# Fitting a minibinder to a Pseudomonas DUF6392 protein

Let me begin with a phenylalanine. It sat on a loop beside a short helix, offering a flat, oily ring to any partner. It belonged to our target, a DUF6392 family protein from Pseudomonas.

Here was the target: MKIAELEALIGYLGKSHADLIAMSVVPDAPLLQIFPESEIFFFEPEEGVEMSFSPDGKIFTRLFVTLKETTPSTTEYEGELPSGLAMDMDKTTVQEFFGVPKSSHDPVRLPKPTGWTGGWDTYNYDGHKFPGIELIFKYRADMVVETLVFKHQP

And here was the starting 88-residue minibinder: GLLKIGKLVKKLVTSENREIVSEAFLLYIAYEEGDSEAFDKGYKELDELIESKDLKKDQKIIIDNFFALRSGNKEALEELKKLAKEKQ

Here is the predicted structure of the unmutated complex.
């Protein structure tokens, strides 16, 4: 998608599914639920971009942008990115631009027999443009950014 | 993405494996979301569940291959697809 469309989605974090339908941002159709008891709801507006919705109120809480095809079922985002973000980033370049993260999760070994991941860093992405938004940089084991997660802070 | 993995997981679930599969999928989601609190809690709970239970053959196949997807293991995806076809 174009940068204006992506930034619009970032600005819509915190809105309900019903509001997004009324704004013609998403189709007037039910969200996909994987398990009734898990209450996890998704919509994929395009390859490399996914939206997740909270179970309570169907609030648009997270926007995922895939930078690398680490998981075989993912496709790299082919559009433009906001200032400071690029398809080819690692922890070093992230820290150079964004500074010290608000919080970090150390690399983890996923449950057996899986290998290591790079963990993630969380930043406030809330300047005047996107108040109340966090940006999470998800790292591969080699510390390359594989996924961007824009998250609404309640 | 998460949608495609979720659809595959839904095909793998049975009444007998629902607990372990749903716990594994929720942990996968918490990881993808970068939700540290949910991930740490789910990681501990799933690890305890695996250690404390006599997992059946299909449950073990699911667990062993499901998280291998995060390492880019394309063979794991094919193993899970094969298992889903056998269940369907």
């Amino acid at each position: 998608m174009k940068i204006a469309e992506l930034e619009a989605l970032i600005g819509y974090l915190g809105k309900s599914h019903a509001d997004l339908i009324a704004m013609s941002v998403v189709p007037d159709a039910p969200l996909l639920q994987i398990f009734p008891e898990s209450e996890i709801f998704f919509f994929e507006p395009e390859e490399g971009v996914e939206m997740s919705f909270s179970p309570d109120g169907k609030i648009f809480t997270r926007l995922f942008v895939t930078l690398k095809e680490t998981t075989p079922s993912t496709t790299e985002y082919e559009g433009e990115l906001p200032s400071g973000l690029a398809m080819d980033m690692d922890k070093t370049t992230v820290q150079e631009f964004f500074g010290v993260p608000k919080s970090s999760h150390d690399p983890v070994r996923l449950p057996k027999p899986t290998g290591w991941t790079g963990g993630w860093d969380t930043y406030n992405y809330d300047g005047h443009k996107f108040p109340g938004i966090e940006l999470i940089f998800k790292y591969r084991a080699d510390m390359v950014v594989e996924t961007l997660v824009f998250k609404h802070q309640p | 993405g998460l949608l495609k993995i979720g659809k595959l997981v839904k095909k793998l679930v049975t009444s007998e494996n629902r607990e372990i599969v749903s716990e594994a999928f929720l942990l996968y989601i918490a990881y993808e979301e970068g939700d540290s609190e949910a991930f740490d809690k789910g990681y501990k709970e799933l690890d305890e569940l695996i250690e404390s239970k006599d997992l059946k053959k299909d449950q073990k196949i699911i667990i062993d291959n499901f998280f291998a997807l995060r390492s880019g293991n394309k063979e794991a995806l094919e193993e899970l697809k094969k298992l889903a076809k056998e269940k369907q």

That ring was target Phe35. Structures and outcomes alike were computed, not measured, with each effect judged by comparing predicted interfaces. A script chose the changes, always on the binder, and built each mutant from the running best.

## Mutant 1

With Leu3Gln, Gly34Ser, Glu51Gln and Arg70Ala, predicted binding strength seemed lower than for the starting design, which stayed in place.

Binder Arg70, on helix 4, had made a salt bridge with target Glu146 and a hydrogen bond to Thr71. Alanine could make neither, and nearby backbone bonds to target Thr70 and Thr114 also vanished. Those losses may explain the result, since binder Gln3 and Ser34 kept their backbone bonds and position 51 had no steady contact.

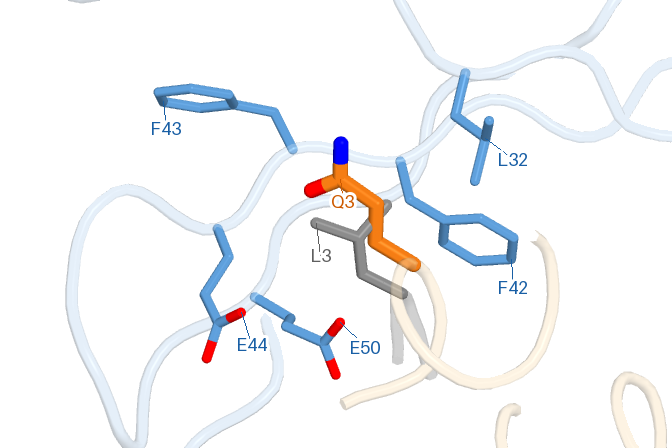
Leu3Gln is shown with the old side chain in gray, the new in orange, and target residues including Leu32 and Glu50 in blue. Each close-up shows one of several predicted models, with close polar atoms joined by dashes; only those that persist from model to model count as bonds in the text.

## Mutant 2

If I had to sum up the prediction for Arg18Tyr and Tyr31His in a word, it'd be better. Both helix 2 changes were carried forward.

Binder Tyr18 replaced a salt bridge to target Glu37 with a hydrogen bond and added packing against Phe35, plausibly serving a polar and an aromatic neighbor at once. The smaller binder His31 shed some packing, but hydrogen-bonded to target Thr117 and kept the backbone bond to Lys138.

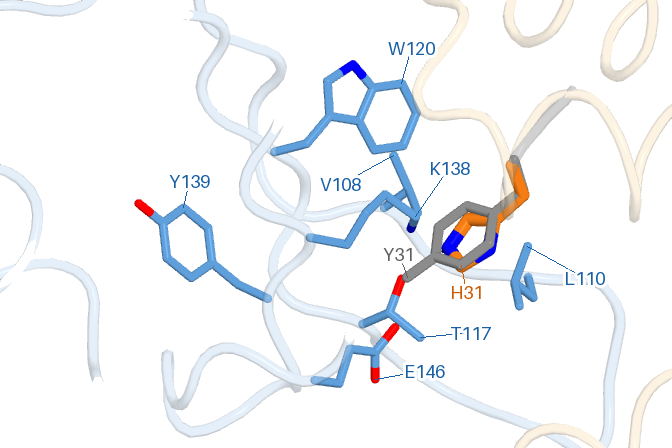
Tyr31His is shown among target Leu110, Thr117, Trp120 and Lys138.

## Mutant 3

The computed binding call for Leu2Ile, Leu3Ile, Arg70Ile and Ser71Ala was a gain, making this the running best.

On helix 1, binder Leu3 had rested against target Leu32; isoleucine also packed against Phe42, Phe43, Glu44 and Glu50, suggesting a snugger shape. Binder Ile2 stayed on target Phe42 and Phe64, while binder Ala71 only grazed the surface. Binder Ile70 gave up the bridge to target Glu146, but kept Leu110 and removed a positive charge near Lys138. So that bridge appeared dispensable.

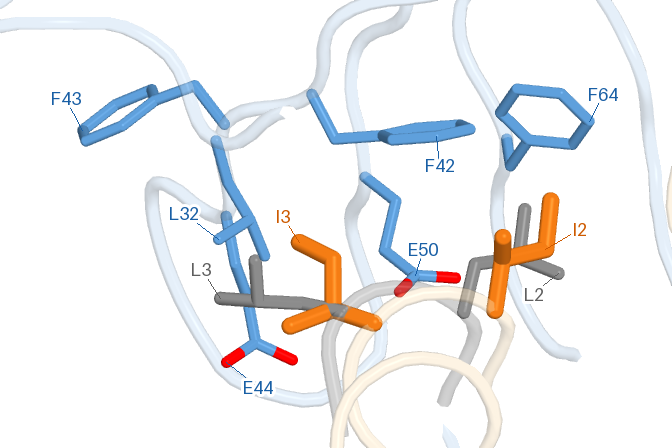
Leu3Ile and Leu2Ile are shown with target Leu32, Phe42, Glu50 and Phe64.

## Mutant 4

Per the model, Ile3Leu, Gly34Arg, Phe39Thr and Tyr43Gln probably impaired recognition severely, and they were dropped.

On helix 3, binder Thr39 lost the ring's contacts with target His105 and Trp120, and binder Gln43 scarcely reached target Leu110 and Pro111. Binder Arg34 lost the backbone bond to target Trp120 and brought a like charge near Lys138. Binder Leu3 lost its bond to target Glu50. Any of these could have contributed.

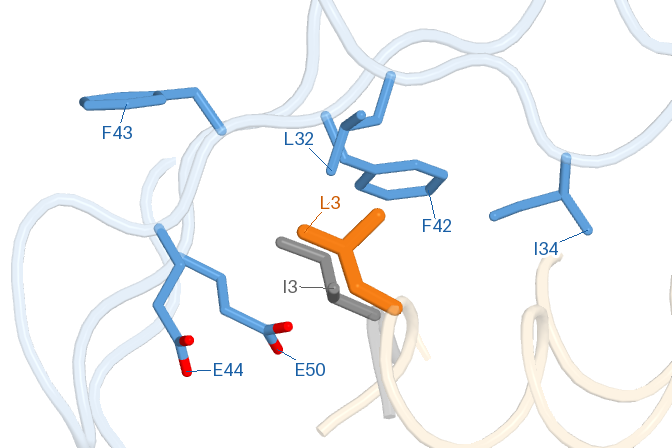
Ile3Leu is shown beside target Leu32, Phe42, Glu44 and Glu50.

## Mutant 5

For Ile3Val, Glu32Phe, Glu33Phe and Lys74Asp, modelled binding seemed about level with the running best, which was retained.

Binder Phe33 gave up a salt bridge with target Arg62 but packed more widely, adding Phe42 and Ser52, and binder Phe32 found target Phe64. Binder Val3 covered less surface, while position 74 stayed peripheral. Perhaps the new packing offset the losses.

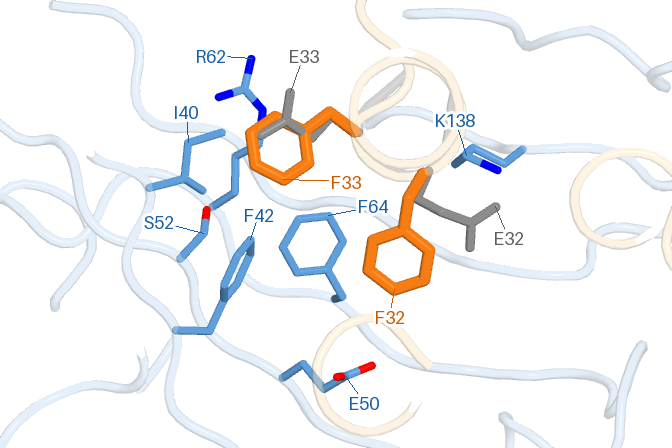
Glu33Phe and Glu32Phe are shown near target Phe42, Ser52, Arg62 and Phe64.

## Mutant 6

My word for the prediction on Val9Ala, Ser22Val, Leu26Asp and Asp64Glu would be better. All four entered the running best.

Binder Leu26 had lacked a steady partner, whereas aspartate hydrogen-bonded to target Ser38. The longer binder Glu64 settled against target Lys112. And remember target Phe35? Binder Ala9 and Val22 maintained contact with it, and Lys10 and Val21 joined them. A fuller enclosure of that ring may have helped, though no change was isolated.

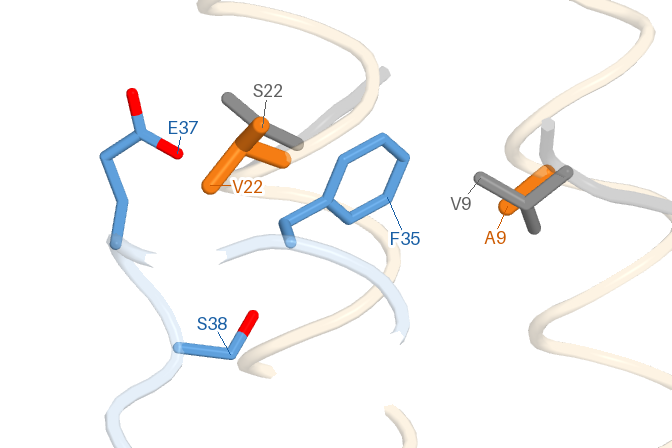
Ser22Val and Val9Ala are shown with target Phe35, Glu37 and Ser38.

## Mutant 7

For Ile2Ala, Tyr18Asn, Val22Ala and Lys74Asn, the predicted binding call was a loss, so none was kept.

Every side chain shrank. Binder Asn18 and Ala22 let go of target Phe35, binder Ala2 no longer reached target Phe64, and the hydrogen bonds to target Glu37 and Ser38 disappeared. Binder Asn74 still touched target Pro72. I'd infer that too little remained to cover the aromatic surface.

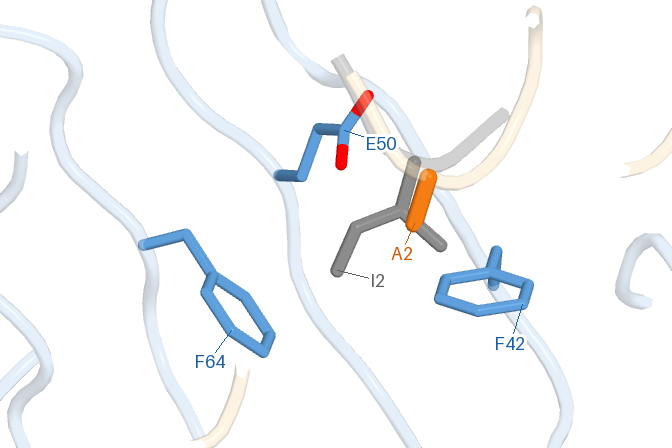
Ile2Ala is shown with target Phe42, Glu50 and Phe64.

## Mutant 8

According to the model, His31Phe, Glu32Pro, Asp47Asn and Ile70Asn probably did great harm to recognition, and the running best stood.

Binder Phe31 lost the backbone bond to target Lys138, and the proline next door, lacking an amide hydrogen, may have strained helix 2. Binder Asn70 traded packing against target Leu110 for a hydrogen bond to Lys138. Binder position 47 remained marginal.

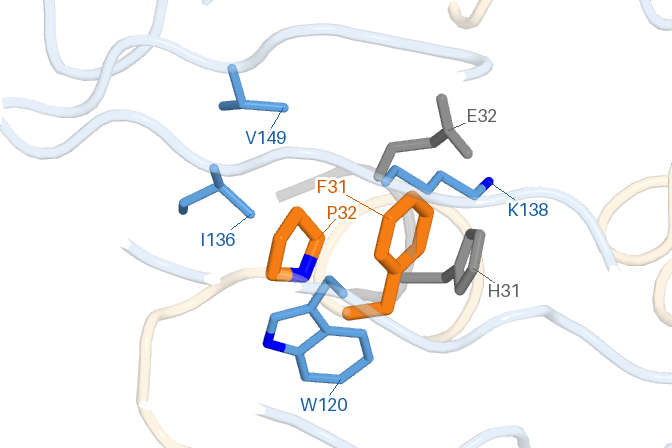
Glu32Pro and His31Phe are shown near target Trp120, Ile136 and Lys138, with the old binder laid onto the new pose.

## Mutant 9

With Gly1Glu, Lys10Arg, Glu33Val and Ile70Tyr, expected binding strength fell far below the running best, and the mutant was set aside.

Binder Val33 lost the salt bridge to target Arg62, but mutant 5 had tolerated that. Binder Glu1 and Arg10 added hydrogen bonds, and Tyr70 still met target Leu110. Although binder Ser36 lost its bond to target Trp120, the contacts didn't explain so large a drop.

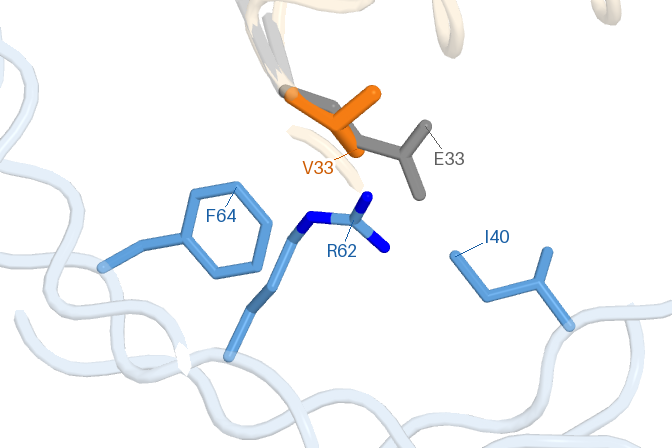
Glu33Val is shown beside target Ile40, Arg62 and Phe64.

## Mutant 10

In a word, the prediction for Val13Ala and Glu86Lys was neutral, and neither was adopted.

Binder Ala13, in a loop, still reached target Phe35, so a methyl group apparently sufficed, although binder Lys10 slipped off that ring. Binder position 86 had no lasting contact with either charge.

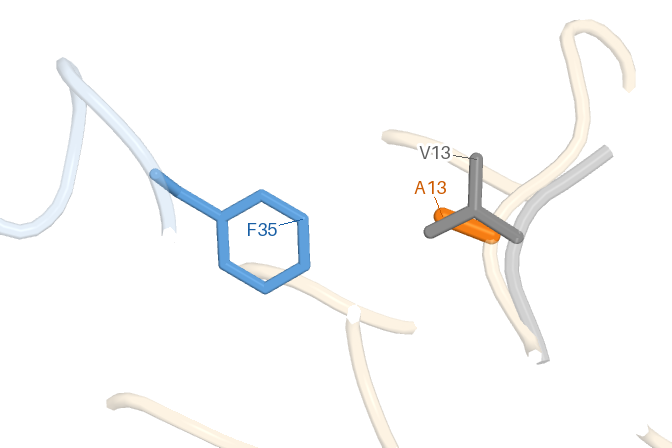
Val13Ala is shown next to target Phe35.

## Mutant 11

The modelled binding call for Ile2Leu, Val22Asp, Tyr43Ala and Phe67Asn was a large loss, leaving the running best unchanged.

Binder Tyr43 had lain along target Val108, Leu110 and Pro111 and hydrogen-bonded to the Arg109 backbone; alanine did none of this. Binder Asn67 largely withdrew from the same loop, and binder Asp22 from target Phe35. Since binder Leu2 preserved its contacts, I'd suspect the hydrophobic packing lost at those other positions.

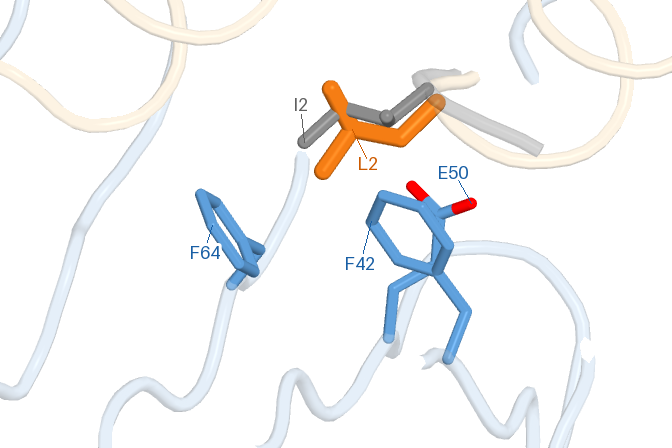
Ile2Leu is shown among target Phe42, Glu50 and Phe64.

## Mutant 12

Per the model, Ile29Val and Glu51Lys probably left recognition intact, and the running best remained.

Binder position 29 switched from target Ile40 to Phe42, seemingly an even exchange of hydrophobic partners. Binder position 51 again had no steady contact.

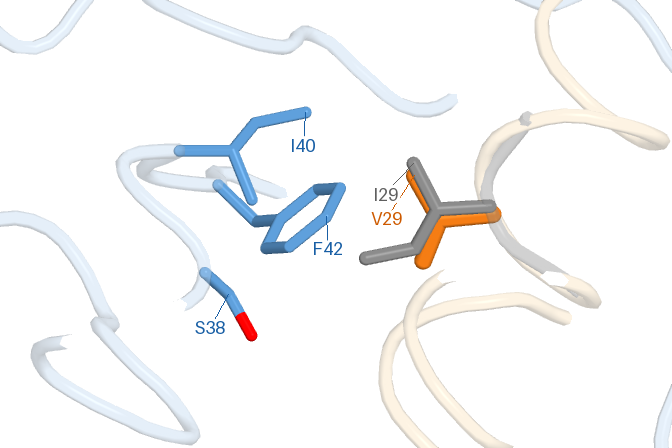
Ile29Val is shown with target Ser38, Ile40 and Phe42.

## Mutant 13

For Ile2Phe, Gly34Tyr, Phe67Ile and Leu69Thr, computed binding seemed much weaker than for the running best, and they were discarded.

Binder Tyr34 gained packing around target Trp120 but lost the backbone bond to it, and binder His31 lost its own to target Lys138. Bulk in this binder loop may have displaced the backbone. Meanwhile, binder Ile67 lost target Leu110, while binder Phe2 kept its partners and Thr69 stayed at the fringe.

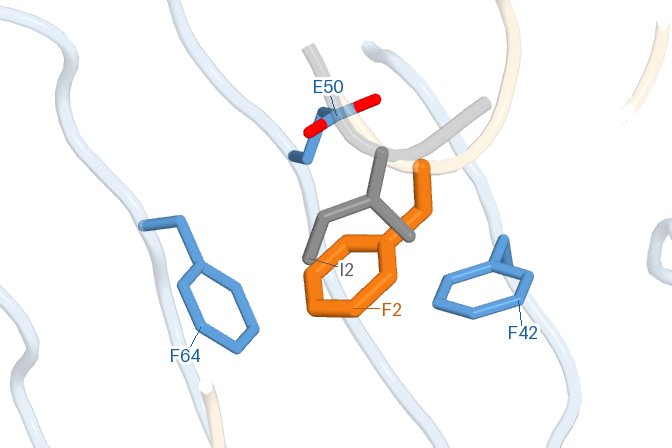
Ile2Phe is shown beside target Phe42, Glu50 and Phe64.

## Mutant 14

If I had to sum up Ile2Leu and Ser36Asn, the predicted verdict would be neutral. Neither went forward.

Binder Leu2 again matched isoleucine's contacts, which argued against blaming it for mutant 11. Binder Asn36 kept the hydrogen bond to target Trp120, added one to the Ser104 backbone and touched His105, without evident benefit.

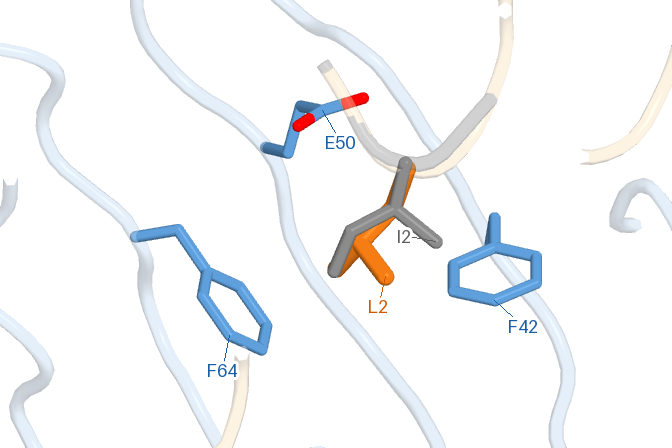
Ile2Leu is shown with target Phe42, Glu50 and Phe64.

## Mutant 15

The predicted binding call for Phe67Trp and Ala68Met was essentially no change, so the running best held.

Binder Trp67 covered target Leu110 and Pro111, as phenylalanine had, and binder Met68 stayed on target Pro113. There seemed to be room for larger side chains, but they found no new partners.

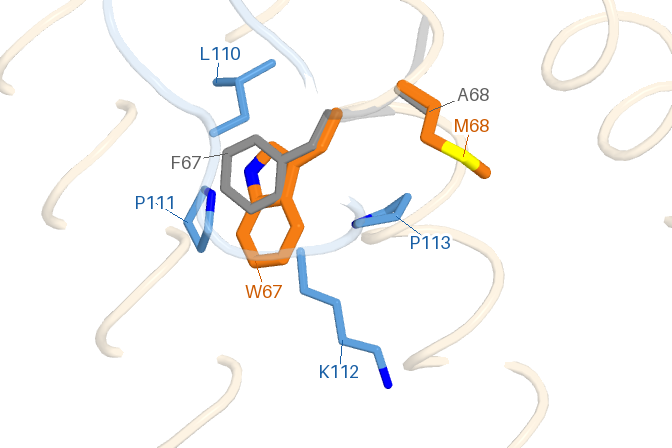
Phe67Trp and Ala68Met are shown along target Leu110, Pro111, Lys112 and Pro113.

## Mutant 16

In the model, Gly1Arg, Val21Phe, Glu33Trp and Tyr43Asp probably impaired recognition badly, and none was retained.

Binder Arg1 and Asp43 formed salt bridges with target Glu146 and Lys112, respectively. Yet the tyrosine's packing around target Leu110 was gone, binder Phe21 lost target Phe35, and binder Trp33 lost the bridge to target Arg62. The new charge pairs apparently couldn't compensate.

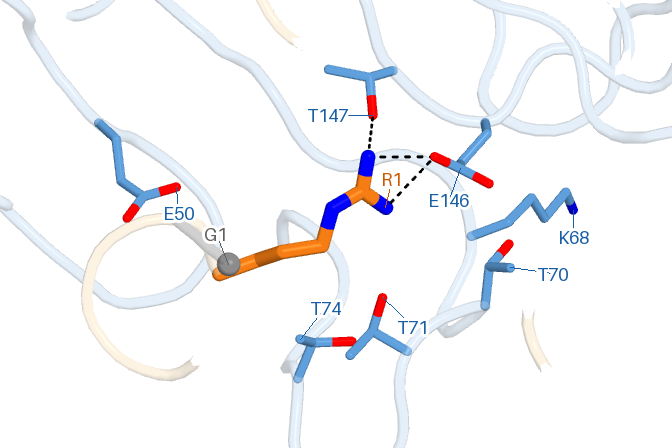
Gly1Arg is shown near target Glu50, Thr74, Glu146 and Thr147.

## Mutant 17

With Lys4Val, Tyr43Asp, Lys60Tyr and Ile70Tyr, predicted binding seemed lower than for the running best, which was kept.

Binder Asp43 had no stable partner, again suggesting that a small acid poorly replaced a ring on this hydrophobic stretch. Binder Val4 and Tyr70 now only brushed target Ser73 and Leu110, respectively, and binder position 60 stayed out of steady contact.

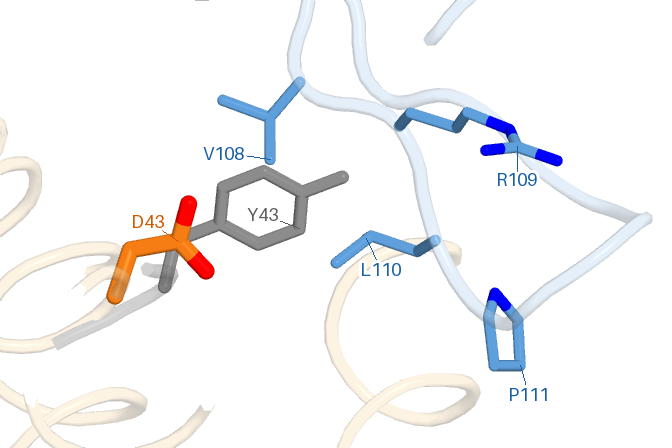
Tyr43Asp is shown beside target Val108, Arg109, Leu110 and Pro111.

## What this target wanted

The overall best was mutant 6, which also carried the changes of mutants 2 and 3. It was predicted to bind far better than the start, with a confidently modelled interface.

Here was its sequence: GIIKIGKLAKKLVTSENYEIVVEAFDLYIAHEEGDSEAFDKGYKELDELIESKDLKKDQKIIIENFFALIAGNKEALEELKKLAKEKQ

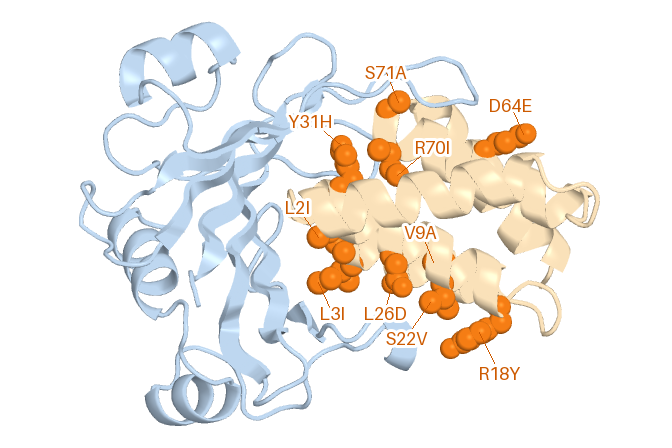
The final complex is shown with the target in pale blue, the binder in pale orange, and side chains differing from the start as orange spheres.

So what should you take home? Changes came in groups, so these preferences were inferred. The predictions favored surrounding target Phe35 with binder Tyr18, Val21, Val22 and Phe25, with hydrogen bonds from binder Tyr18 and Asp26 to target Glu37 and Ser38. They favored isoleucine or leucine at binder position 2 and isoleucine at 3, covering target Phe42 while their backbones bonded to Glu50.

Along the target's Leu110 loop, they favored binder Tyr43, an aromatic at 67 and isoleucine at 70. Around target Trp120 and Lys138, they favored binder His31, Gly34 and Phe39, with a small hydrogen-bonding residue at 36.

The predictions disfavored mutants that put a side chain at binder position 34 or proline at 32, stripped the rings from 39, 43 or 67, or thinned the packing at 18 and 22. New salt bridges elsewhere did not rescue designs that gave up those rings or backbone bonds.